Researcher: The target is small nuclear ribonucleoprotein G, an Sm protein of the spliceosome, and the binder is a nanobody.

Target sequence: MPQAQPELKKYMEKRLFVQINGNRKVIGILRGYDVFMNIVLDEAVEEKSGGEKVRLGMVVIRGNSVVMLEALERIGDR

Starting nanobody: QVQLQESGGGLVQAGGSLRLSCAASGSNYIIIIMGWYRQAPGKEREFVATILSTGTAFYADSVKGRFTISRDNAKNTVYLQMNSLKPEDTAVYYCAVKVREDDSSPDDIDYWGQGTQVTVSS

Co-folded model of the target and the binder:
């Protein structure tokens, strides 16, 4: 389950990996989110099971569809 | 097919305001997302603001509190009210929309406007 909004705030303008229902995988730049974890990604790309990448541009991912979130860029220094 | 008509750009003094408009026309589509991007000379195009069909809006950190995006779903028009303008806001501003066409279109399609110049003099 995704965590509360504080984790998303630090990922603003960073590239995220988002796994959604149906084992779908989308990577994009976090442009925004709301209290229901609805997420707007930009420059988004969906990775299909065969390794094919499909450009989606800007997309909205419904919060109830999110299975997992992971940063692809380090946030903050060590 | 979607046609985008941008308007409202121009020259303004620092501290001033401008309101950009972008009207989408065409048939057989549903507009999912509308937004604004900008590109200054020698820089990459950057995100400014986006608004969902529900009215929920998101902004780049550099413009929060100064710019307001809104949309009129009945007219398929998106607006960008730009207040407290700074020289660093100088750029070509592009309207962008994501549409869902009929079943014969397998993916949502992005359309871009031609851009409108905004110049903020100090």
């Amino acid at each position: 389950m995704p965590q509360a909004q504080p984790e998303l705030k630090k990922y603003m303008e960073k590239r995220l990996f988002v796994q959604i229902n149906g084992n779908r995988k989308v990577i994009g730049i976090l442009r925004g989110y709301d209290v229901f974890m609805n997420i707007v990604l930009d420059e988004a790309v969906e990775e299909k099971s065969g390794g094919e990448k499909v450009r989606l541009g800007m997309v909205v991912i419904r919060g109830n569809s999110v299975v997992m979130l992971e940063a692809l860029e380090r946030i903050g220094d060590r | 097919q979607v046609q985008l008509q941008e308007s409202g750009g121009g020259l303004v003094q620092a501290g001033g305001s401008l309101r950009l408009s972008c009207a989408a026309s065409g048939s057989n589509y549903i507009i999912i997302i509308m937004g604004w991007y900008r590109q200054a000379p020698g820089k990459e195009r950057e995100f400014v603001a986006t608004i969902l069909s529900t009215g929920t809006a998101f902004y780049a950190d550099s413009v929060k509190g100064r710019f307001t995006i809104s949309r009129d779903n009945a007219k398929n028009t998106v607006y960008l009210q730009m207040n407290s303008l700074k020289p660093e806001d100088t750029a070509v501003y592009y309207c962008a929309v994501k549409v869902r066409e009929d079943d014969s279109s397998p993916d949502d399609i992005d359309y871009w406007g031609q851009g409108t110049q905004v110049t903020v003099s100090s």

Which site are we considering?

Modeller: A mostly strand-built surface: target Arg31 to Asp34, Val40, Asp42 and Leu56 to Val60, with Met58 in a loop. Numbering is sequential along each chain, not by an antibody scheme. All structures and binding effects here are predicted rather than measured. Each design is compared with the best so far, the reference, initially the starting nanobody.

Researcher: What does I33L+K98R do, in CDR1 and CDR3?

Modeller: Predicted affinity falls. Neither this design nor the start settles into a reliable pose, so no contacts explain why.

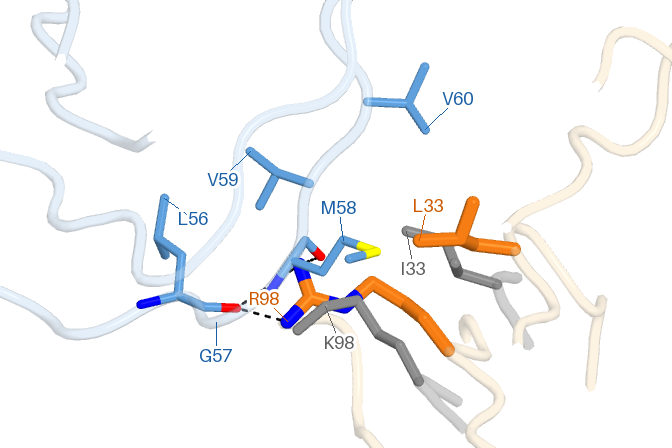
I33L+K98R near target Leu56 to Val60, with old side chains gray, new ones orange and target residues blue. These views use one predicted model apiece and draw its polar contacts as dashes; the description keeps to bonds found in a majority of the models.

Researcher: And K98R+D110L, both in CDR3?

Modeller: Predicted affinity rises sharply, making this the reference. A defined pose appears: binder Arg98 hydrogen-bonds to the backbone of target Leu56 and Met58 and lies against Met58 and Val59, while binder Leu110 rests on target Gly57. Arginine offers several hydrogen-bond donors, and leucine probably covers glycine better than charged aspartate. K98R was not enough alongside I33L, but neither mutation is tested alone.

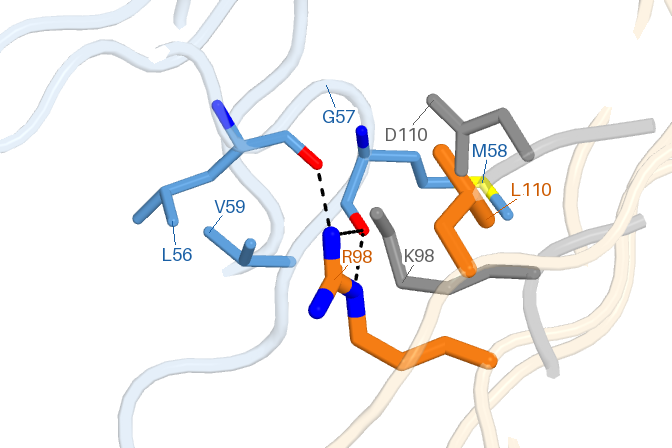
K98R+D110L beside target Leu56, Gly57, Met58 and Val59.

Researcher: What about Y29F+I33L+S105T?

Modeller: It is expected to hurt. Binder Ile33 sits against target Val40, Met58 and Val60; leucine trades Val60 for Val59, perhaps fitting this hydrophobic patch less well. Binder positions 29 and 105 make no lasting contact before or after.

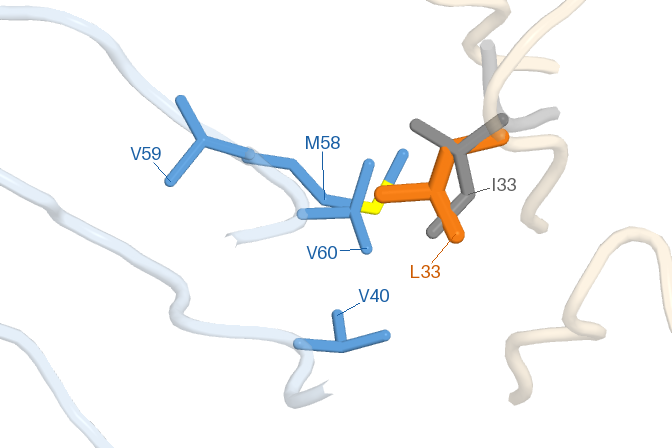
I33L with target Val40, Met58, Val59 and Val60.

Researcher: How does G35V+L110E fare?

Modeller: It is predicted to impair binding severely, leaving no dependable pose. Glutamate puts a charge where binder Leu110 covered target Gly57, and valine adds bulk where CDR1 Gly35 grazed target Met58. Either could be responsible.

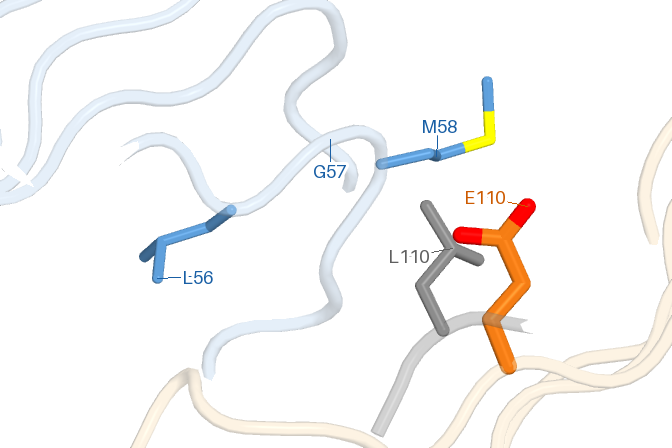
L110E near target Leu56, Gly57 and Met58.

Researcher: What of D103R+P106D+D108E, all in CDR3?

Modeller: It is expected to enhance affinity and becomes the reference, retaining Arg98 and Leu110. The only new contact at these positions is binder Glu108 brushing target Val59, too little to explain the gain. Altered loop shape or charge might contribute.

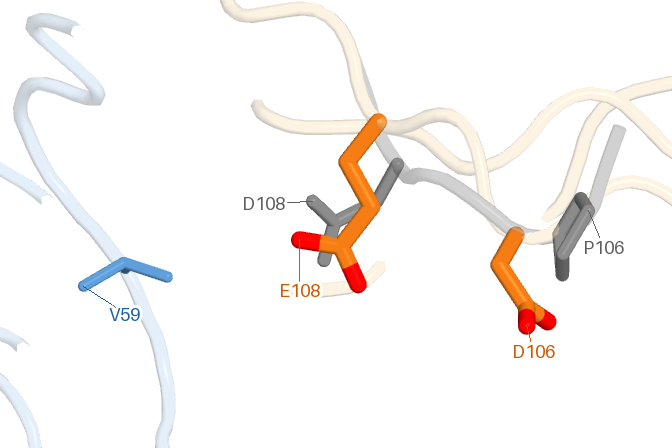
D108E and P106D with target Val59.

Researcher: And A96N+L110F?

Modeller: Predicted affinity falls steeply, and the pose becomes uncertain. Binder Ala96 skimmed target Met58 and Leu110 lay on target Gly57. Both replacements are larger, so crowding is plausible, even though phenylalanine stays hydrophobic.

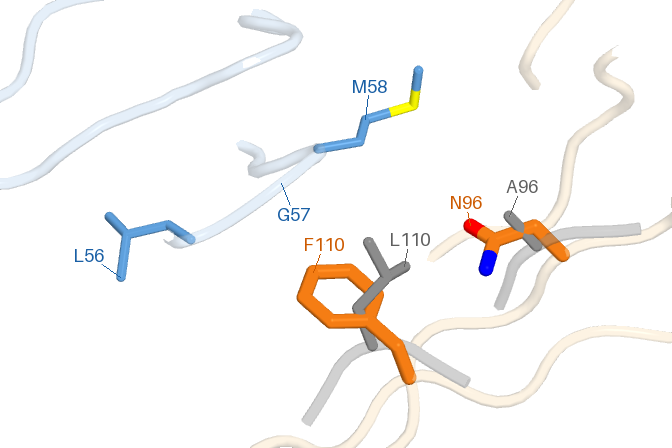
L110F and A96N near target Leu56, Gly57 and Met58.

Researcher: What happens with I33H+F58V+E108P?

Modeller: It is computed to be highly unfavorable, with no clear placement. The binder's CDR2 Phe58 spanned target Arg31, Gly32, Tyr33 and Val40, a stretch valine probably cannot cover. Histidine also makes binder position 33 more polar, and proline constrains CDR3.

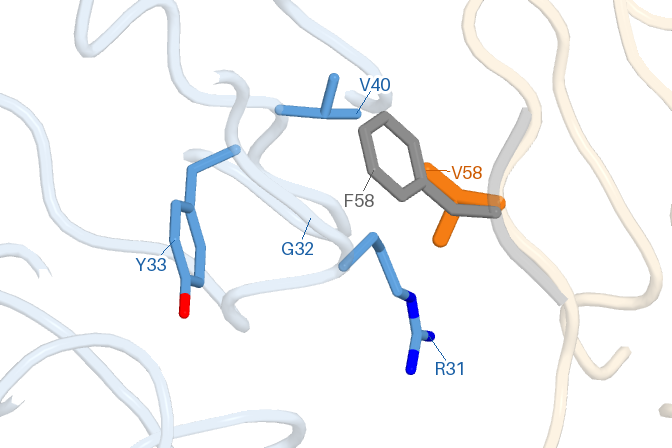
F58V overlaid on the reference pose, with target Arg31, Gly32, Tyr33 and Val40.

Researcher: How about F58Y+Y59F+R98Y?

Modeller: This is expected to reduce affinity greatly, and no reliable pose remains. Tyrosine is unlikely to reproduce binder Arg98's hydrogen bonds to the target backbone. Binder position 58 keeps its ring but gains a hydroxyl, while Tyr59 had no stable contact. Their shares cannot be separated.

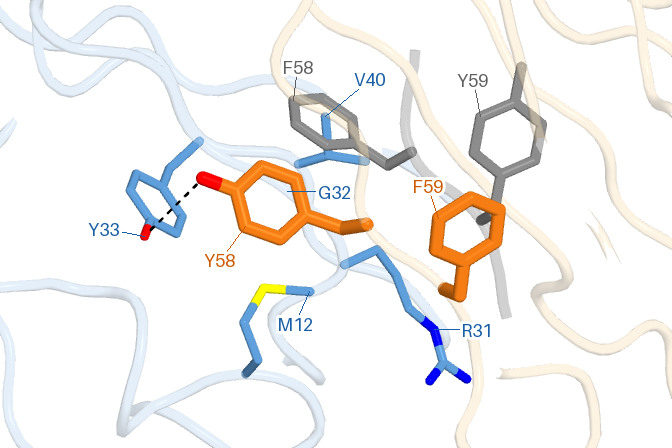
F58Y and Y59F near target Met12, Arg31, Gly32, Tyr33 and Val40.

Researcher: And I33Y+G35K, in CDR1?

Modeller: Predicted affinity falls a long way, with no settled pose. Binder Ile33 and Gly35 both bordered target Met58, where a large ring and a long charged chain may not fit.

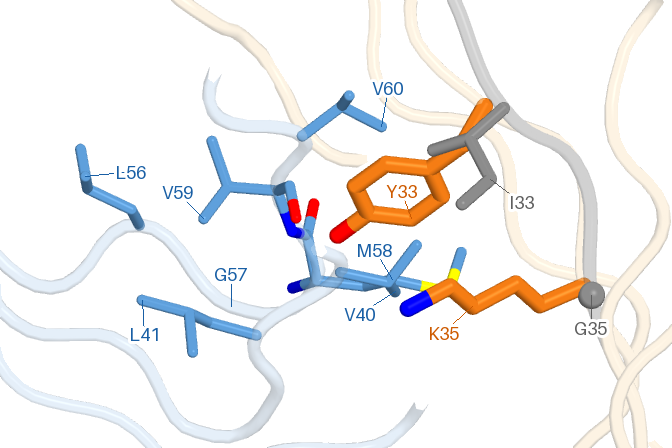
I33Y+G35K overlaid on the reference pose, near target Val40, Met58 and Val60.

Researcher: What does L52Y+Y59G do, in CDR2?

Modeller: It is expected to hurt badly, leaving the placement unresolved. Binder Leu52 nestled against target Val40 and Val60, where tyrosine may be too bulky. Glycine at binder position 59 could loosen the strand next to Phe58.

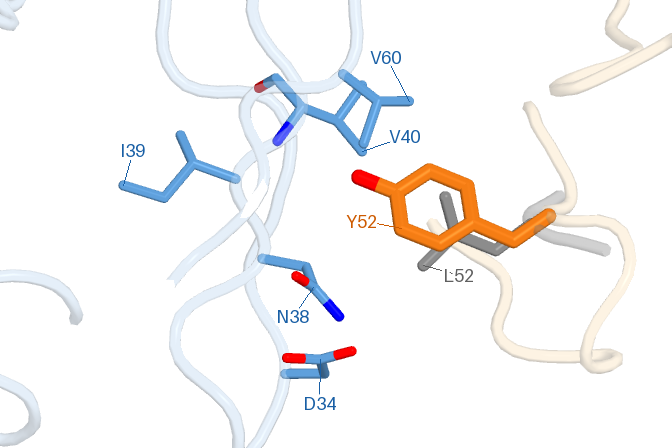
L52Y overlaid on the reference pose, near target Asp34, Val40 and Val60.

Researcher: What about M34V+F58L+R98F?

Modeller: The combination is computed to be strongly unfavorable and lacks a credible pose. It removes binder Phe58's flat ring and Arg98's side-chain hydrogen-bond donors, both plausible causes. Binder Met34 only grazed target Met58.

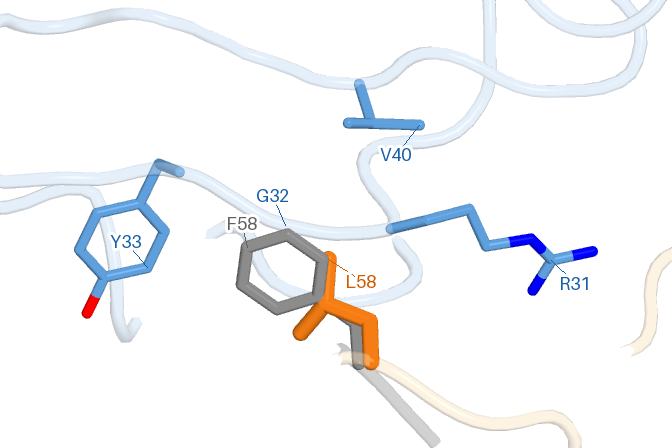
F58L beside target Arg31, Gly32, Tyr33 and Val40.

Researcher: How does I33L+R103S+D107E compare?

Modeller: Predicted affinity falls markedly, though the pose holds. Binder Leu33 keeps isoleucine's three partners and adds target Val59, while binder positions 103 and 107 still lack persistent contacts. The contacts do not explain the loss; touching more residues need not mean fitting better.

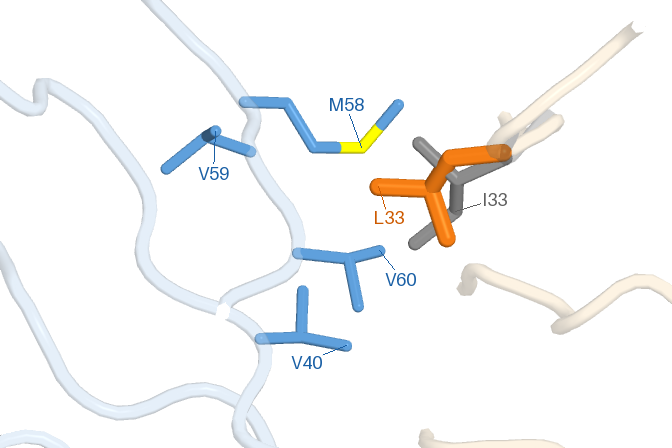
I33L among target Val40, Met58, Val59 and Val60.

Researcher: And I32Y+I33L+I109Y?

Modeller: It is predicted to impair binding considerably. Binder Tyr32 meets target Val60 as isoleucine did, Leu33 again adds target Val59, and binder position 109 stays uninvolved. No lost contact accounts for this. I33L recurs in losing designs, but always with other mutations.

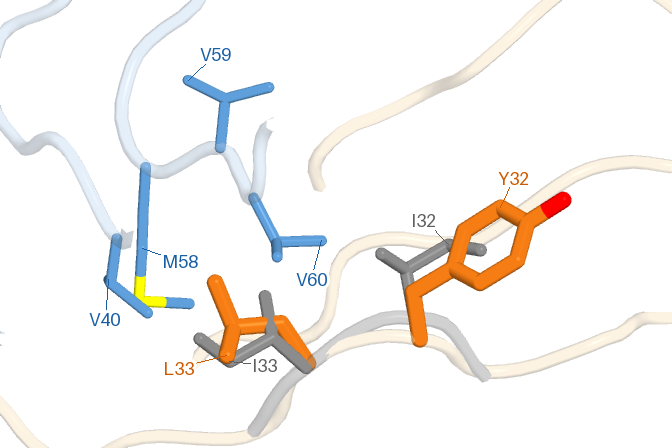
I33L and I32Y with target Val40, Met58, Val59 and Val60.

Researcher: What of F58L+L110R?

Modeller: It is expected to reduce affinity sharply, with no trustworthy pose. Leucine offers the target's Arg31 to Tyr33 stretch less flat surface than phenylalanine, and arginine brings charge and length to the contact with target Gly57.

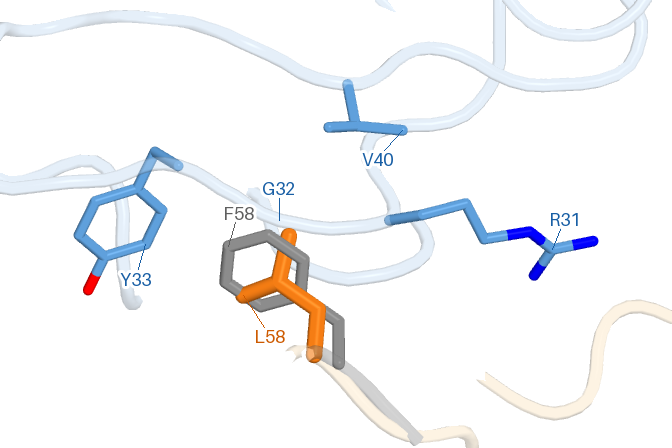
F58L near target Arg31, Gly32, Tyr33 and Val40.

Researcher: How about L52Y+F58S+L110N?

Modeller: Predicted affinity falls heavily, and the pose is lost. Three hydrophobic binder residues become more polar at once, probably weakening the packing on target Val40, Val60, Gly57 and the strand around Gly32.

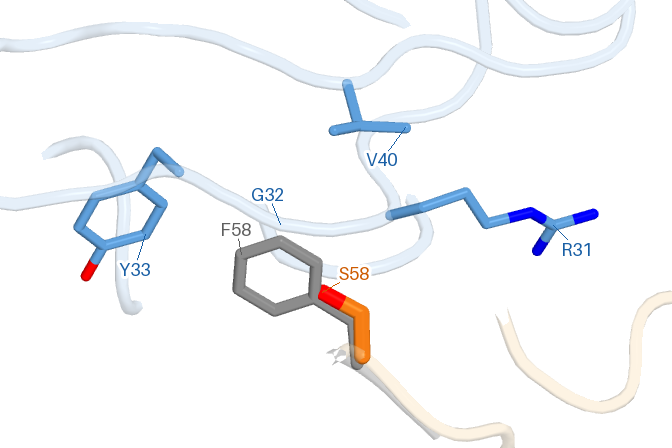
F58S overlaid on the reference pose, with target Arg31, Gly32, Tyr33 and Val40.

Researcher: And I33M+L52S+E108F?

Modeller: This is expected to hurt greatly, with no firm placement. Binder Ile33 and Leu52 shared target Val40 and Val60, which flexible methionine and small, polar serine may cover poorly. Phenylalanine replaces binder Glu108, whose contact was marginal.

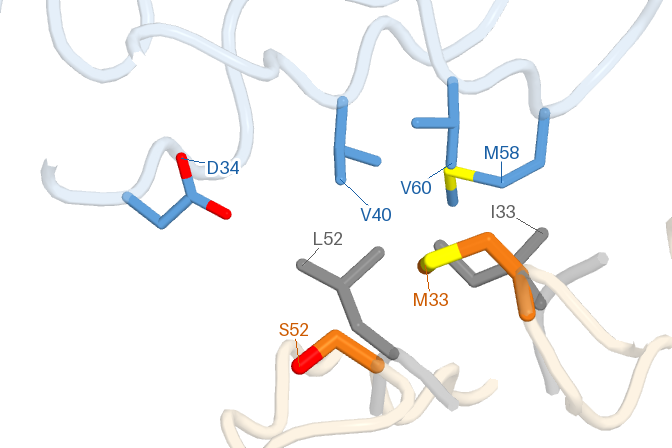
I33M and L52S near target Asp34, Val40, Met58 and Val60.

Researcher: What happens with T50D+A96G+R98L?

Modeller: It is computed to be very unfavorable, again without a defined pose. Leucine's side chain cannot make binder Arg98's hydrogen bonds. Aspartate adds charge where CDR2 Thr50 brushed target Val40 and Met58, and glycine removes binder Ala96's methyl beside that methionine.

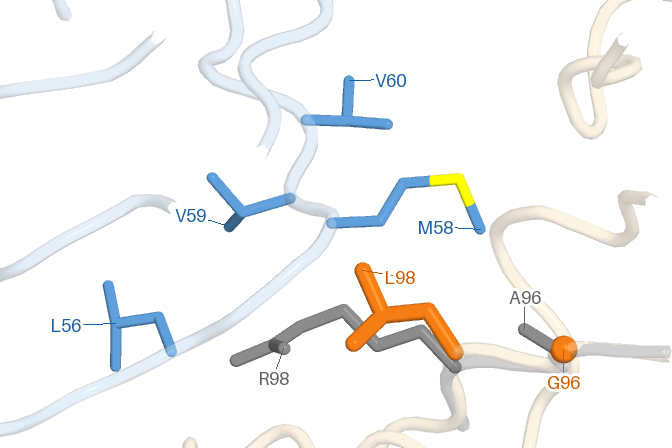
R98L and A96G overlaid on the reference pose, with target Leu56, Met58, Val59 and Val60.

Researcher: What does I33A+D107E do?

Modeller: Predicted affinity falls substantially. Binder Ala33 keeps target Met58 but loses Val40 and Val60, and position 107 still makes no lasting contact. Binder Thr50 now presses on target Val40 and Arg98 on target Met58, while binder Tyr37 loses its packing on that methionine. The rearrangement apparently cannot make up for the smaller side chain.

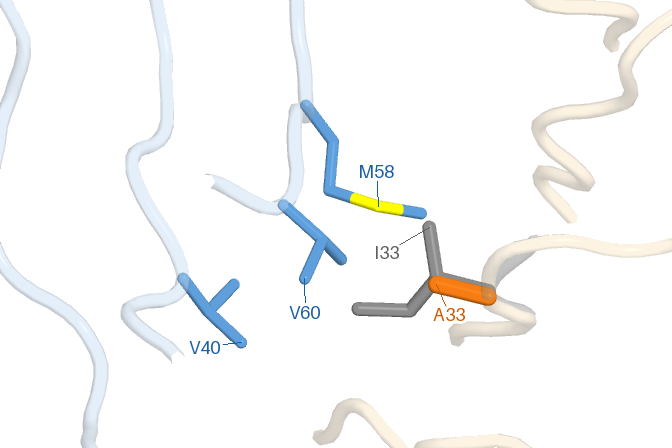
I33A with target Val40, Met58 and Val60.

Researcher: And I32P+F58R+L110E?

Modeller: It is predicted to impair binding drastically, leaving no convincing pose. Proline may distort CDR1 where binder Ile32 met target Val60. Arginine replaces binder Phe58 beside the like-charged target Arg31, and glutamate again displaces the leucine on target Gly57.

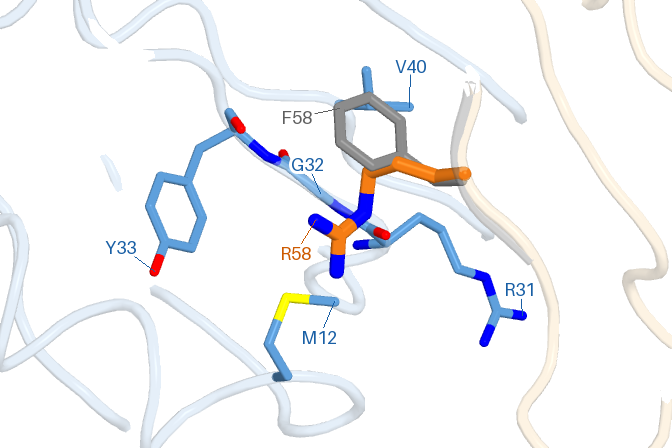
F58R overlaid on the reference pose, near target Met12, Arg31, Gly32, Tyr33 and Val40.

Researcher: Which design is best overall?

Modeller: The one carrying K98R+D103R+P106D+D108E+D110L. Its predicted affinity is far above the start's, although confidence in the interface is only moderate.

Final nanobody: QVQLQESGGGLVQAGGSLRLSCAASGSNYIIIIMGWYRQAPGKEREFVATILSTGTAFYADSVKGRFTISRDNAKNTVYLQMNSLKPEDTAVYYCAVRVREDRSSDDEILYWGQGTQVTVSS

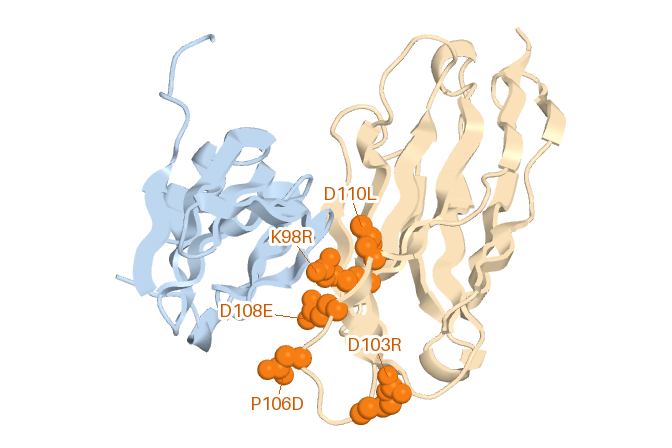
The final complex, with the target pale blue, the binder pale orange and side chains that differ from the start as orange spheres.

Researcher: What does this target want from a binder?

Modeller: The predictions favor branched aliphatic side chains at binder Ile32, Ile33 and Leu52, together covering target Val40, Met58 and Val60, and a plain aromatic ring at binder Phe58, across target Arg31 to Tyr33. In CDR3 they favor Arg98 for hydrogen bonds to the target's Leu56 and Met58 backbone, and Leu110 over target Gly57. Two unvaried framework residues complete the interface: binder Tyr37 hydrogen-bonds to target Asp42 and lies against Met58, and binder Phe47 rests on target Arg31.

They disfavor charge, polarity or changes of size at the hydrophobic positions, bulk at binder Gly35 and Ala96, and replacing Arg98 with side chains unlikely to reach and bond to that backbone. Since the mutations all come in groups, these preferences are inferences from recurring patterns.